The target is a PPOX class F420-dependent oxidoreductase from an unclassified Streptomyces.

Target sequence: MALSESARALFDGKNFATVATLQPDGSPQLSVVWVTLDGDDVVFSTKEGRRKHLNLVKDPRITLLAMPADNPYAYVEIRGTATMATEGGDELINALSDKYTGGPYSGDQPGDVRLVVRVTADRIVEHG

Starting binder sequence: GGEDPFREELKKLAAEFAKNAQKDEELRPAYSAAYQFAVAVLRIVPESPRNSPELQRGIRALRSLAEAFRKSKGKPDPEFEKVIEKFIFKDMT

Predicted structure:
């Protein structure tokens, strides 16, 4: 599903996104993430073993909400499907760190496994 | 009552955060983040009095953030930033 120009600007910018994954009991688990785009897919990083990772393994449905930092009344909500891969995981967290902080990421420990989470949009809602 | 008091409180907190984000340029990023999280909860979480422990932790974080702001009298405070990092931005990276 194609993103509008305004939605693309939101995910290309240094805005945060809130993601919701489904817990085994059907309730949502919310977390805030750094995001970027690859084509029309929203991409973010996580590590193996985190709650959002475990939830997405069992149920790939995900909701993203992003808002511009300078306009708290505007937002884009994506309801989508997540796929996850280890390939490119370290590259992604460093690219995201460079985007948001201007430098490489140094917060991982030995043995941490980075995941690329790719969100394909099934439904997009924009308020502007 | 017939209304979910959790959702009513969250709507009030979101309005407070949005108002404060417009008033205070220095703390605007913090208020915008709190507002964004509150809006995300309201849009994503179904109306239900039986919310998950994760949702309840998010609500407590928003309440703590509001309290920290009131204690700081609208000025930057290490406890305010600690609440944001611990409860809102956990596992961000």
């Amino acid at each position: 599903m194609a993103l509008s120009e305004s939605a693309r600007a939101l995910f290309d910018g240094k805005n945060f996104a809130t993601v919701a994954t489904l817990q085994p009991d059907g309730s949502p688990q919310l977390s805030v993430v750094w995001v970027t785009l690859d084509g029309d897919d929203v991409v973010f990083s996580t590590k193996e073993g985190r709650r959002k990772h475990l939830n997405l393994v069992k149920d790939p449905r995900i909701t993203l909400l992003a808002m511009p930092a300078d306009n708290p009344y505007a937002y884009v909500e994506i309801r989508g499907t997540a796929t996850m891969a280890t390939e490119g995981g370290d590259e992604l967290i460093n690219a995201l760190s460079d985007k948001y902080t201007g430098g490489p990421y140094s917060g991982d420990q030995p043995g941490d496994v980075r995941l690329v989470v790719r969100v394909t949009a099934d439904r997009i809602v924009e308020h502007g | 009552g017939g209304e979910d008091p959790f959702r009513e409180e969250l709507k009030k907190l979101a309005a407070e955060f949005a108002k404060n984000a417009q008033k205070d340029e220095e703390l605007r990023p913090a208020y915008s983040a709190a507002y964004q999280f509150a809006v995300a909860v309201l849009r994503i979480v179904p109306e239900s009095p039986r919310n998950s422990p994760e949702l309840q932790r998010g609500i407590r974080a928003l309440r703590s953030l509001a309290e920290a702001f009131r204690k700081s009298k609208g000025k930057p405070d290490p406890e305010f930033e600690k609440v944001i990092e611990k409860f809102i931005f956990k596992d961000m990276t």

Every structure and effect described here was computed, and none rests on a binding measurement.

## Design 1: Asn51→Tyr

Binder Asn51 lay in a loop, with no lasting target contact. With tyrosine there, predicted affinity rose, and this became the best design so far. Tyr51 made no lasting contact either. Binder Ala33 newly packed against target Phe16, so any benefit was probably indirect.

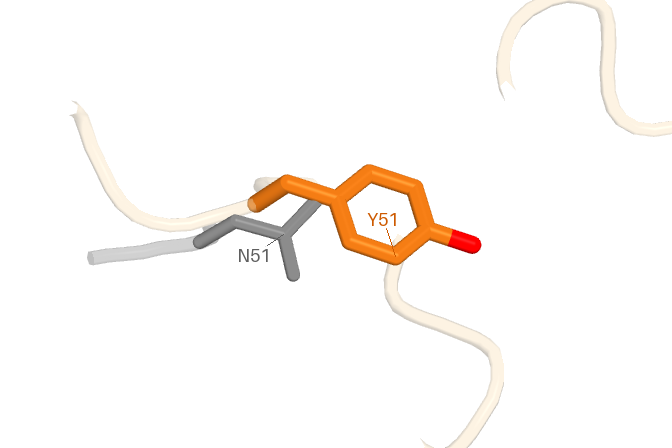
Asn51→Tyr, with the old side chain gray, the new one orange, and no target residue (blue in these close-ups) near enough to draw. Throughout, dashed lines are the polar contacts of just the one model drawn; the text goes by what most predictions agree on, which may be fewer bonds.

## Design 2: Glu54→Lys

Glu54, in the binder's third helix, only grazed target Gln23. Reversing its charge was predicted to be deleterious, and glutamate stayed. The lysine found no steady partner, and binder Gln36 stopped packing on target Phe16, small changes that left the cause uncertain.

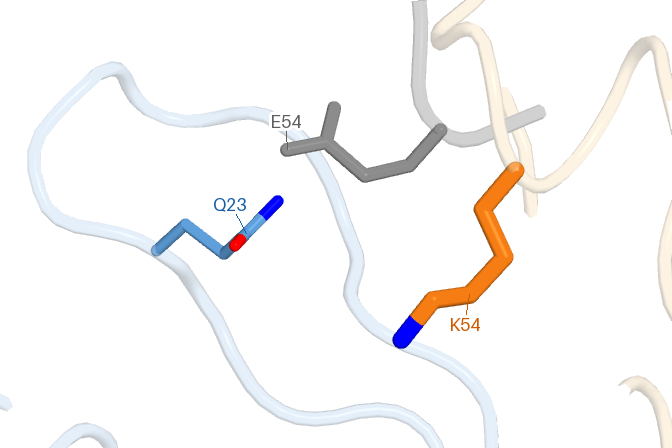
Glu54→Lys beside target Gln23.

## Design 3: Thr93→Ser

The binder's C-terminal Thr93 packed against target Trp34 and Tyr105, hydrogen-bonded to Tyr105, and used its backbone to bond with Arg50 and Arg114. Predicted affinity fell sharply with serine, which was discarded. Only the Arg50 bond survived, and neighboring binder residues Asp91 and Met92 also lost contacts. Threonine's extra methyl group probably seated the whole tail against the aromatic rings.

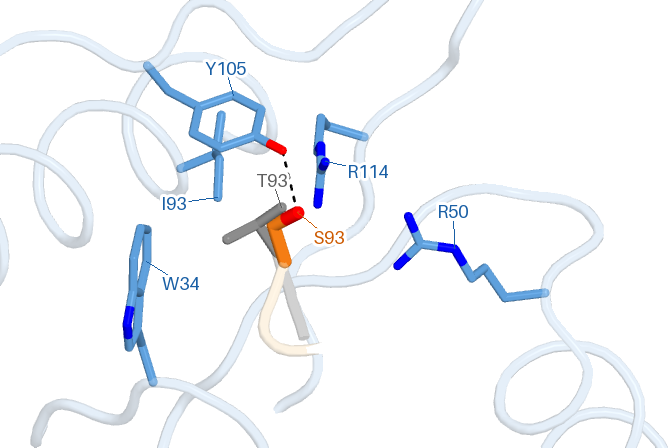
Thr93→Ser among target Trp34, Arg50, Tyr105 and Arg114.

## Design 4: Asp91→Gln

In the same tail, Asp91 packed and formed a salt bridge with target Arg50, while its backbone hydrogen-bonded to Arg50 and Lys52. The glutamine variant was less likely to bind, by the model, and was dropped. Gln91 gave up all of this to rest on target Ser31. A neutral amide presumably could not replace a carboxylate at this basic patch.

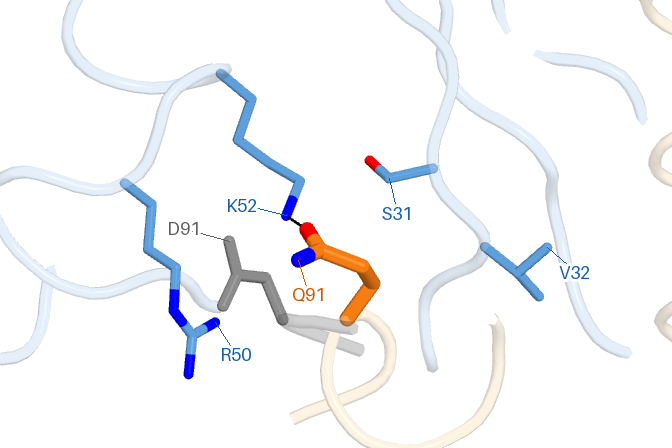
Asp91→Gln with target Ser31, Arg50 and Lys52.

## Design 5: Ser32→Leu

Ser32, in the binder's second helix, had no consistent target partner. Leucine was predicted to be neutral and was not adopted. It merely brushed target Ala69, while binder Ala33 lost its packing on target Phe16. The added hydrophobic surface apparently found little to cover.

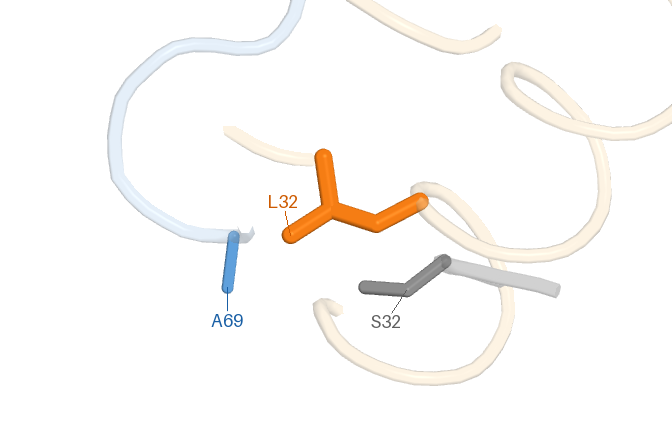
Ser32→Leu near target Ala69.

## Design 6: Asp91→Tyr

This substitution put an aromatic ring in place of the binder aspartate that engaged target Arg50 and Lys52. The predicted effect was strongly negative, so aspartate remained. The model could not place this binder reliably. As with glutamine, the lost charge was a likely cause, perhaps compounded by bulk.

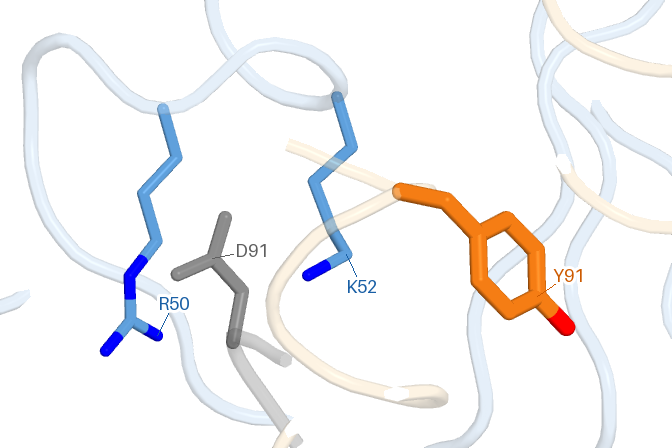
Asp91→Tyr laid onto the earlier design's pose, beside target Arg50 and Lys52.

## Design 7: Ala40→Arg

Ala40, in the binder's second helix, packed against Thr18 on a target strand. Arginine made binding much less likely, by the model, and was rejected. No trustworthy binding arrangement emerged. A long, charged side chain probably could not fit where the helix lay close to the sheet.

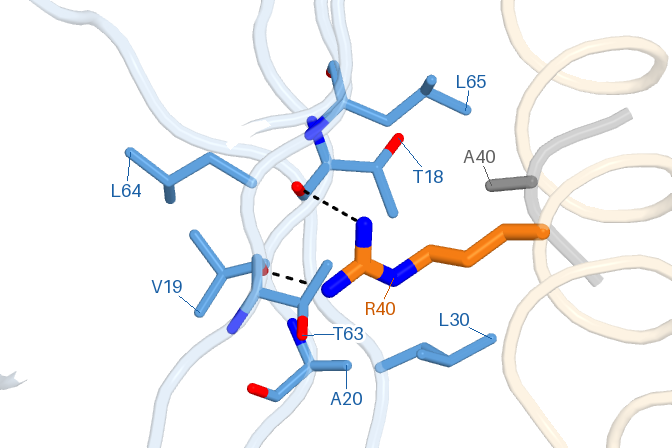
Ala40→Arg among target Thr18, Ala20, Leu30, Thr63 and Leu65.

## Design 8: Ser52→Asp

Binder Ser52 was a loop residue without a stable target contact. Predicted affinity fell with aspartate, and serine was kept. Asp52 just reached target Gln23. Elsewhere, binder Ala18 packed on target Pro72 and binder Arg43 came near the like-charged target Arg79, but these shifts gave no clear explanation.

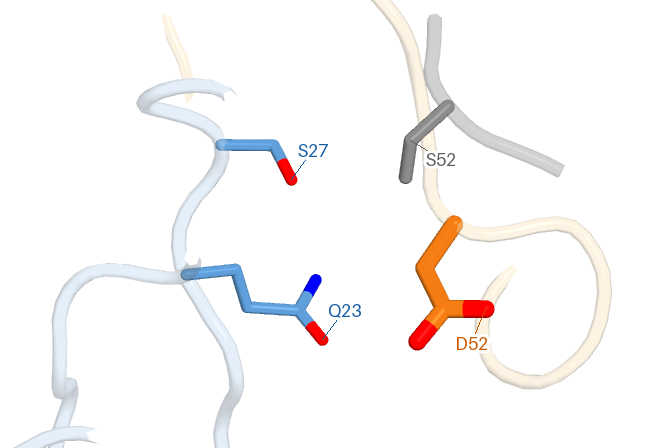
Ser52→Asp near target Gln23 and Ser27.

## Design 9: Glu54→Ala

Here binder Glu54, with its glancing contact to target Gln23, was shortened to alanine. The predicted effect was negative, and the substitution was set aside. Ala54 had no steady contact, and binder Ala33 lost its packing on target Phe16. Since lysine had also fared worse, the acidic side chain seemed to contribute more than its contacts revealed.

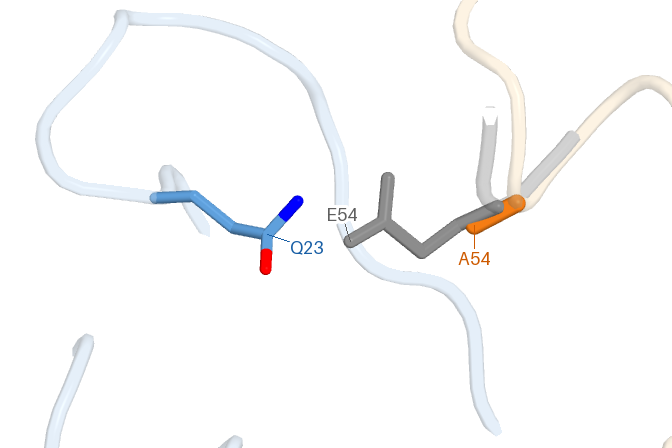
Glu54→Ala beside target Gln23.

## Design 10: Tyr35→Arg

From the binder's second helix, Tyr35 packed on target Met67 and Pro72 and hydrogen-bonded to the Pro72 backbone. Arginine left predicted affinity essentially unchanged and was not carried forward. It packed on both residues and bonded instead to the backbone of target Pro68. Its aliphatic stem evidently could stand in for the ring.

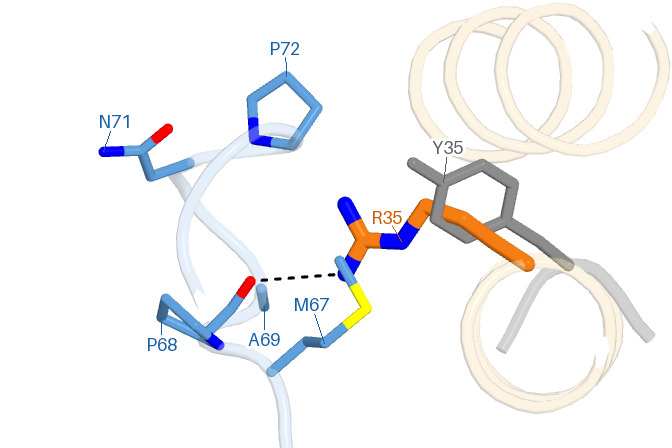
Tyr35→Arg with target Met67, Pro68 and Pro72.

## Design 11: Arg43→Asp

Further along that helix, Arg43 packed against target Leu65 and Tyr75 and hydrogen-bonded to Tyr75. Aspartate was predicted to be highly deleterious and was discarded. The binder's position became too uncertain to read contacts from. Aspartate was probably too short to reach those partners, and could have been repelled by target Glu77, arginine's salt-bridge partner in the starting design.

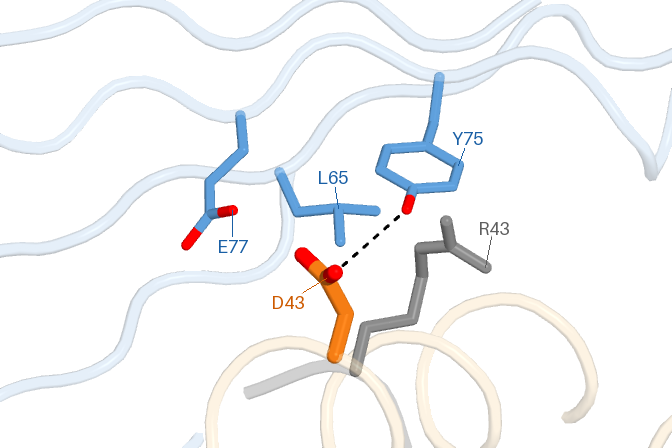
Arg43→Asp with target Leu65, Tyr75 and Glu77.

## Design 12: Met92→Leu

Met92, in the binder's tail, nestled among target Phe16, Val32, Val33 and Trp34. The predicted effect of leucine was negligible, so methionine stayed. Leu92 kept the same packing and added a backbone-to-backbone hydrogen bond with Trp34, while binder Asp91 traded its backbone bonds for a salt bridge to target Lys52. Either hydrophobic side chain seemed to suit this pocket.

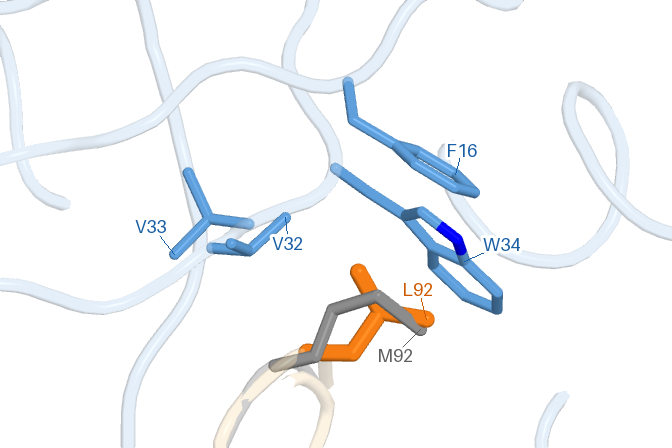
Met92→Leu among target Phe16, Val32, Val33 and Trp34.

## Design 13: Gln36→Asn

Gln36, in the binder's second helix, packed on target Phe16 and hydrogen-bonded to Thr18 and the backbones of Phe16 and Leu65. Asparagine was predicted to be beneficial, giving a new best design so far. It bonded to the Phe16 backbone and to both backbone and side chain of Thr18, and packed on Ala17 and Met67. Binder Phe37, Ala40 and Val45 gained packing on target Val32, Leu65 and Leu30, respectively. The shorter amide may have let the helix settle closer.

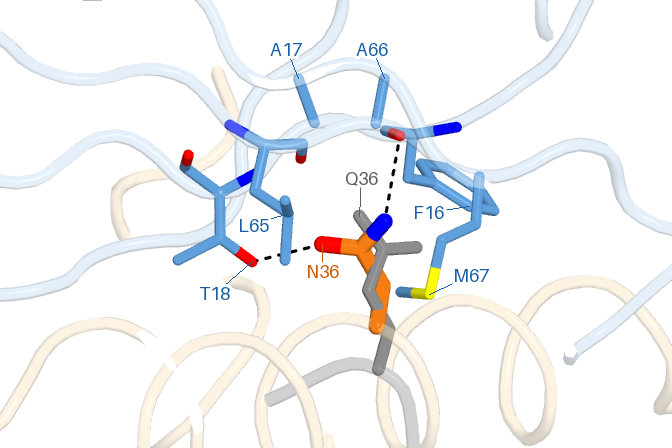
Gln36→Asn with target Phe16, Ala17, Thr18, Leu65 and Met67.

## Design 14: Ala18→Gln

In the binder's first helix, Ala18 lightly touched target Pro72. With glutamine, the design was about as likely to bind, by the model, and alanine was retained. Gln18 packed on Pro72 while binder Tyr35 ceased to, suggesting that one contact simply replaced another.

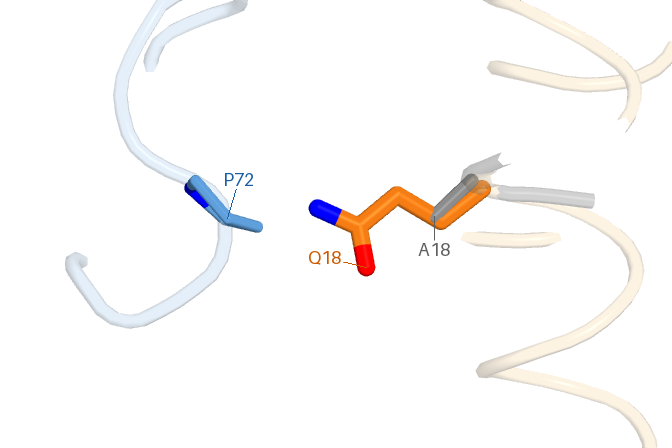
Ala18→Gln beside target Pro72.

## Design 15: Ala40→Gly

Binder Ala40 now packed on target Leu65 as well as Thr18. Removing its methyl group was predicted to be neutral, and the change was not kept. Gly40 only skimmed target Thr18, Leu30 and Leu65, and binder Asn36 gained a backbone hydrogen bond to Thr18. Given the arginine result, smallness seemed to matter more here than the methyl's packing.

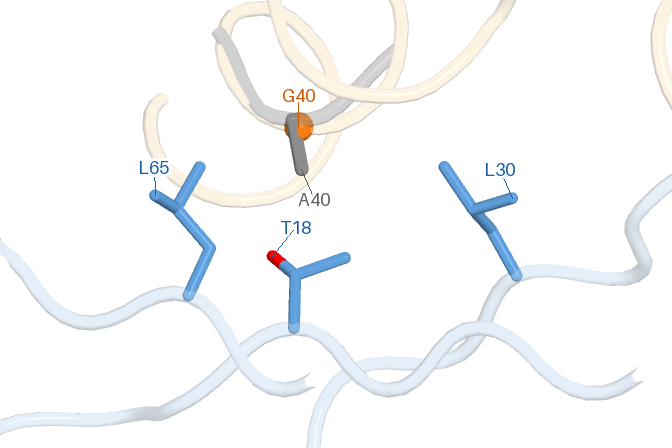
Ala40→Gly with target Thr18, Leu30 and Leu65.

## Design 16: Asn36→His

Binder Asn36 hydrogen-bonded to target Phe16 and Thr18 and packed on Ala17 and Met67. Predicted affinity fell steeply with histidine, so asparagine stayed. His36 still bonded to Thr18 and reached the Leu65 backbone, but lost the Phe16 bond. Binder Pro29, Phe37 and Ala40 lost packing on target Phe16, Val32 and Leu65, respectively. Although well connected itself, the ring may have propped the helix away from the target.

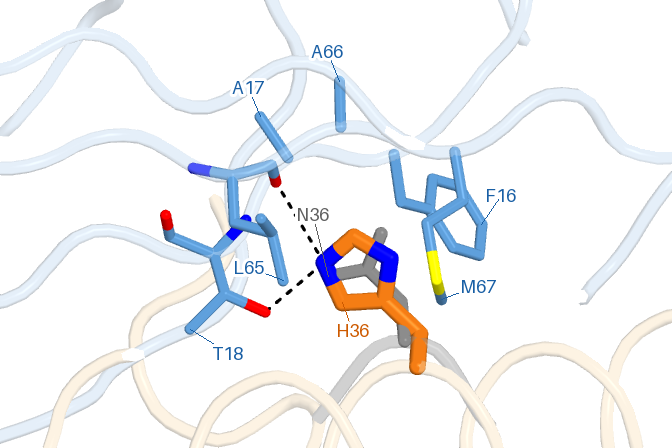
Asn36→His with target Phe16, Thr18, Leu65, Ala66 and Met67.

## Design 17: Tyr35→Leu

Binder Tyr35 still lay on target Met67 and Pro72, bonding to the latter's backbone. The predicted effect of leucine was positive, and this became the best design so far. Leu35 lost the hydrogen bond but packed on Met67, Asp70 and Pro72. Binder Ala21 and Gln22 also reached target Asp70, and binder Val39 took over from Ala40 on target Leu65. More compact than tyrosine or arginine, leucine perhaps let both helices approach the target loop.

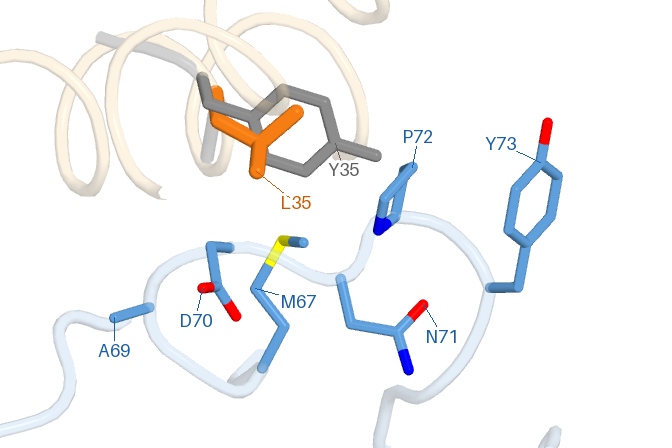
Tyr35→Leu with target Met67, Asp70 and Pro72.

## Design 18: Pro29→Gln

Pro29, early in the binder's second helix, packed against target Phe16. Glutamine lowered predicted affinity and was not adopted. It kept that packing, though binder Arg43 lost its hydrogen bond to target Tyr75. Proline's rigidity may have helped position the helix, but the local contacts did not show why.

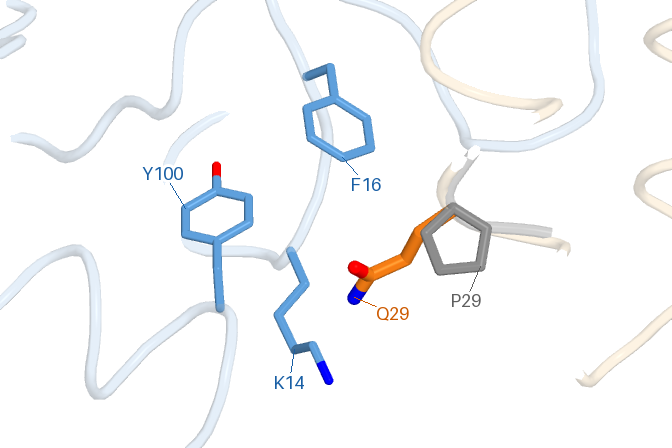
Pro29→Gln near target Lys14, Phe16 and Tyr100.

## What the predictions favor

The best design overall was design 17, carrying Tyr35→Leu/Gln36→Asn/Asn51→Tyr. Its interface was modelled with confidence, and it was predicted to be far more likely to bind than the starting design.

Final binder sequence: GGEDPFREELKKLAAEFAKNAQKDEELRPAYSAALNFAVAVLRIVPESPRYSPELQRGIRALRSLAEAFRKSKGKPDPEFEKVIEKFIFKDMT

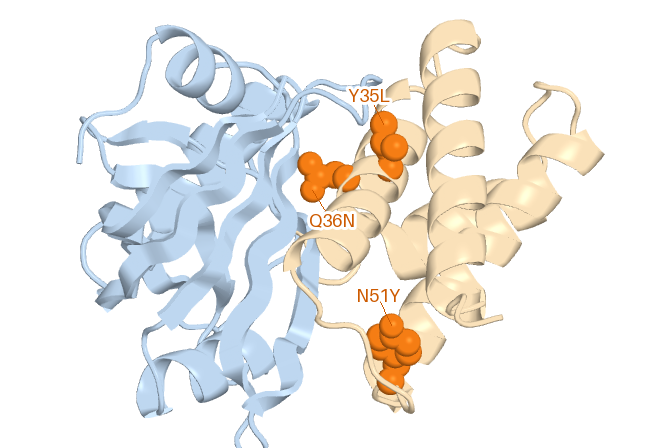
The final complex, with the target pale blue, the binder pale orange and the side chains that differ from the start as orange spheres.

The predictions favored a binder whose second helix lay close against the target's sheet. That meant compact, hydrophobic leucine at 35 for target Met67 and Pro72, a short amide at 36 for Phe16 and Thr18, a very small residue at 40, and arginine at 43 for Tyr75 and Glu77. Binder Phe37, Val39, Val41, Ile44 and Val45 added hydrophobic packing, though none was varied.

The tail supplied the other anchor: aspartate at 91 for target Arg50 and Lys52, methionine or leucine at 92 for the hydrophobic pocket, and threonine at 93 against target Trp34 and Tyr105. Binder Pro29, Tyr51, Ser52 and Glu54 were also preferred, for less evident reasons.

The changes to avoid, by the model, were histidine at 36, bulk at 40, an acid at 43, loss of the charge at 91, and trimming Thr93 to serine.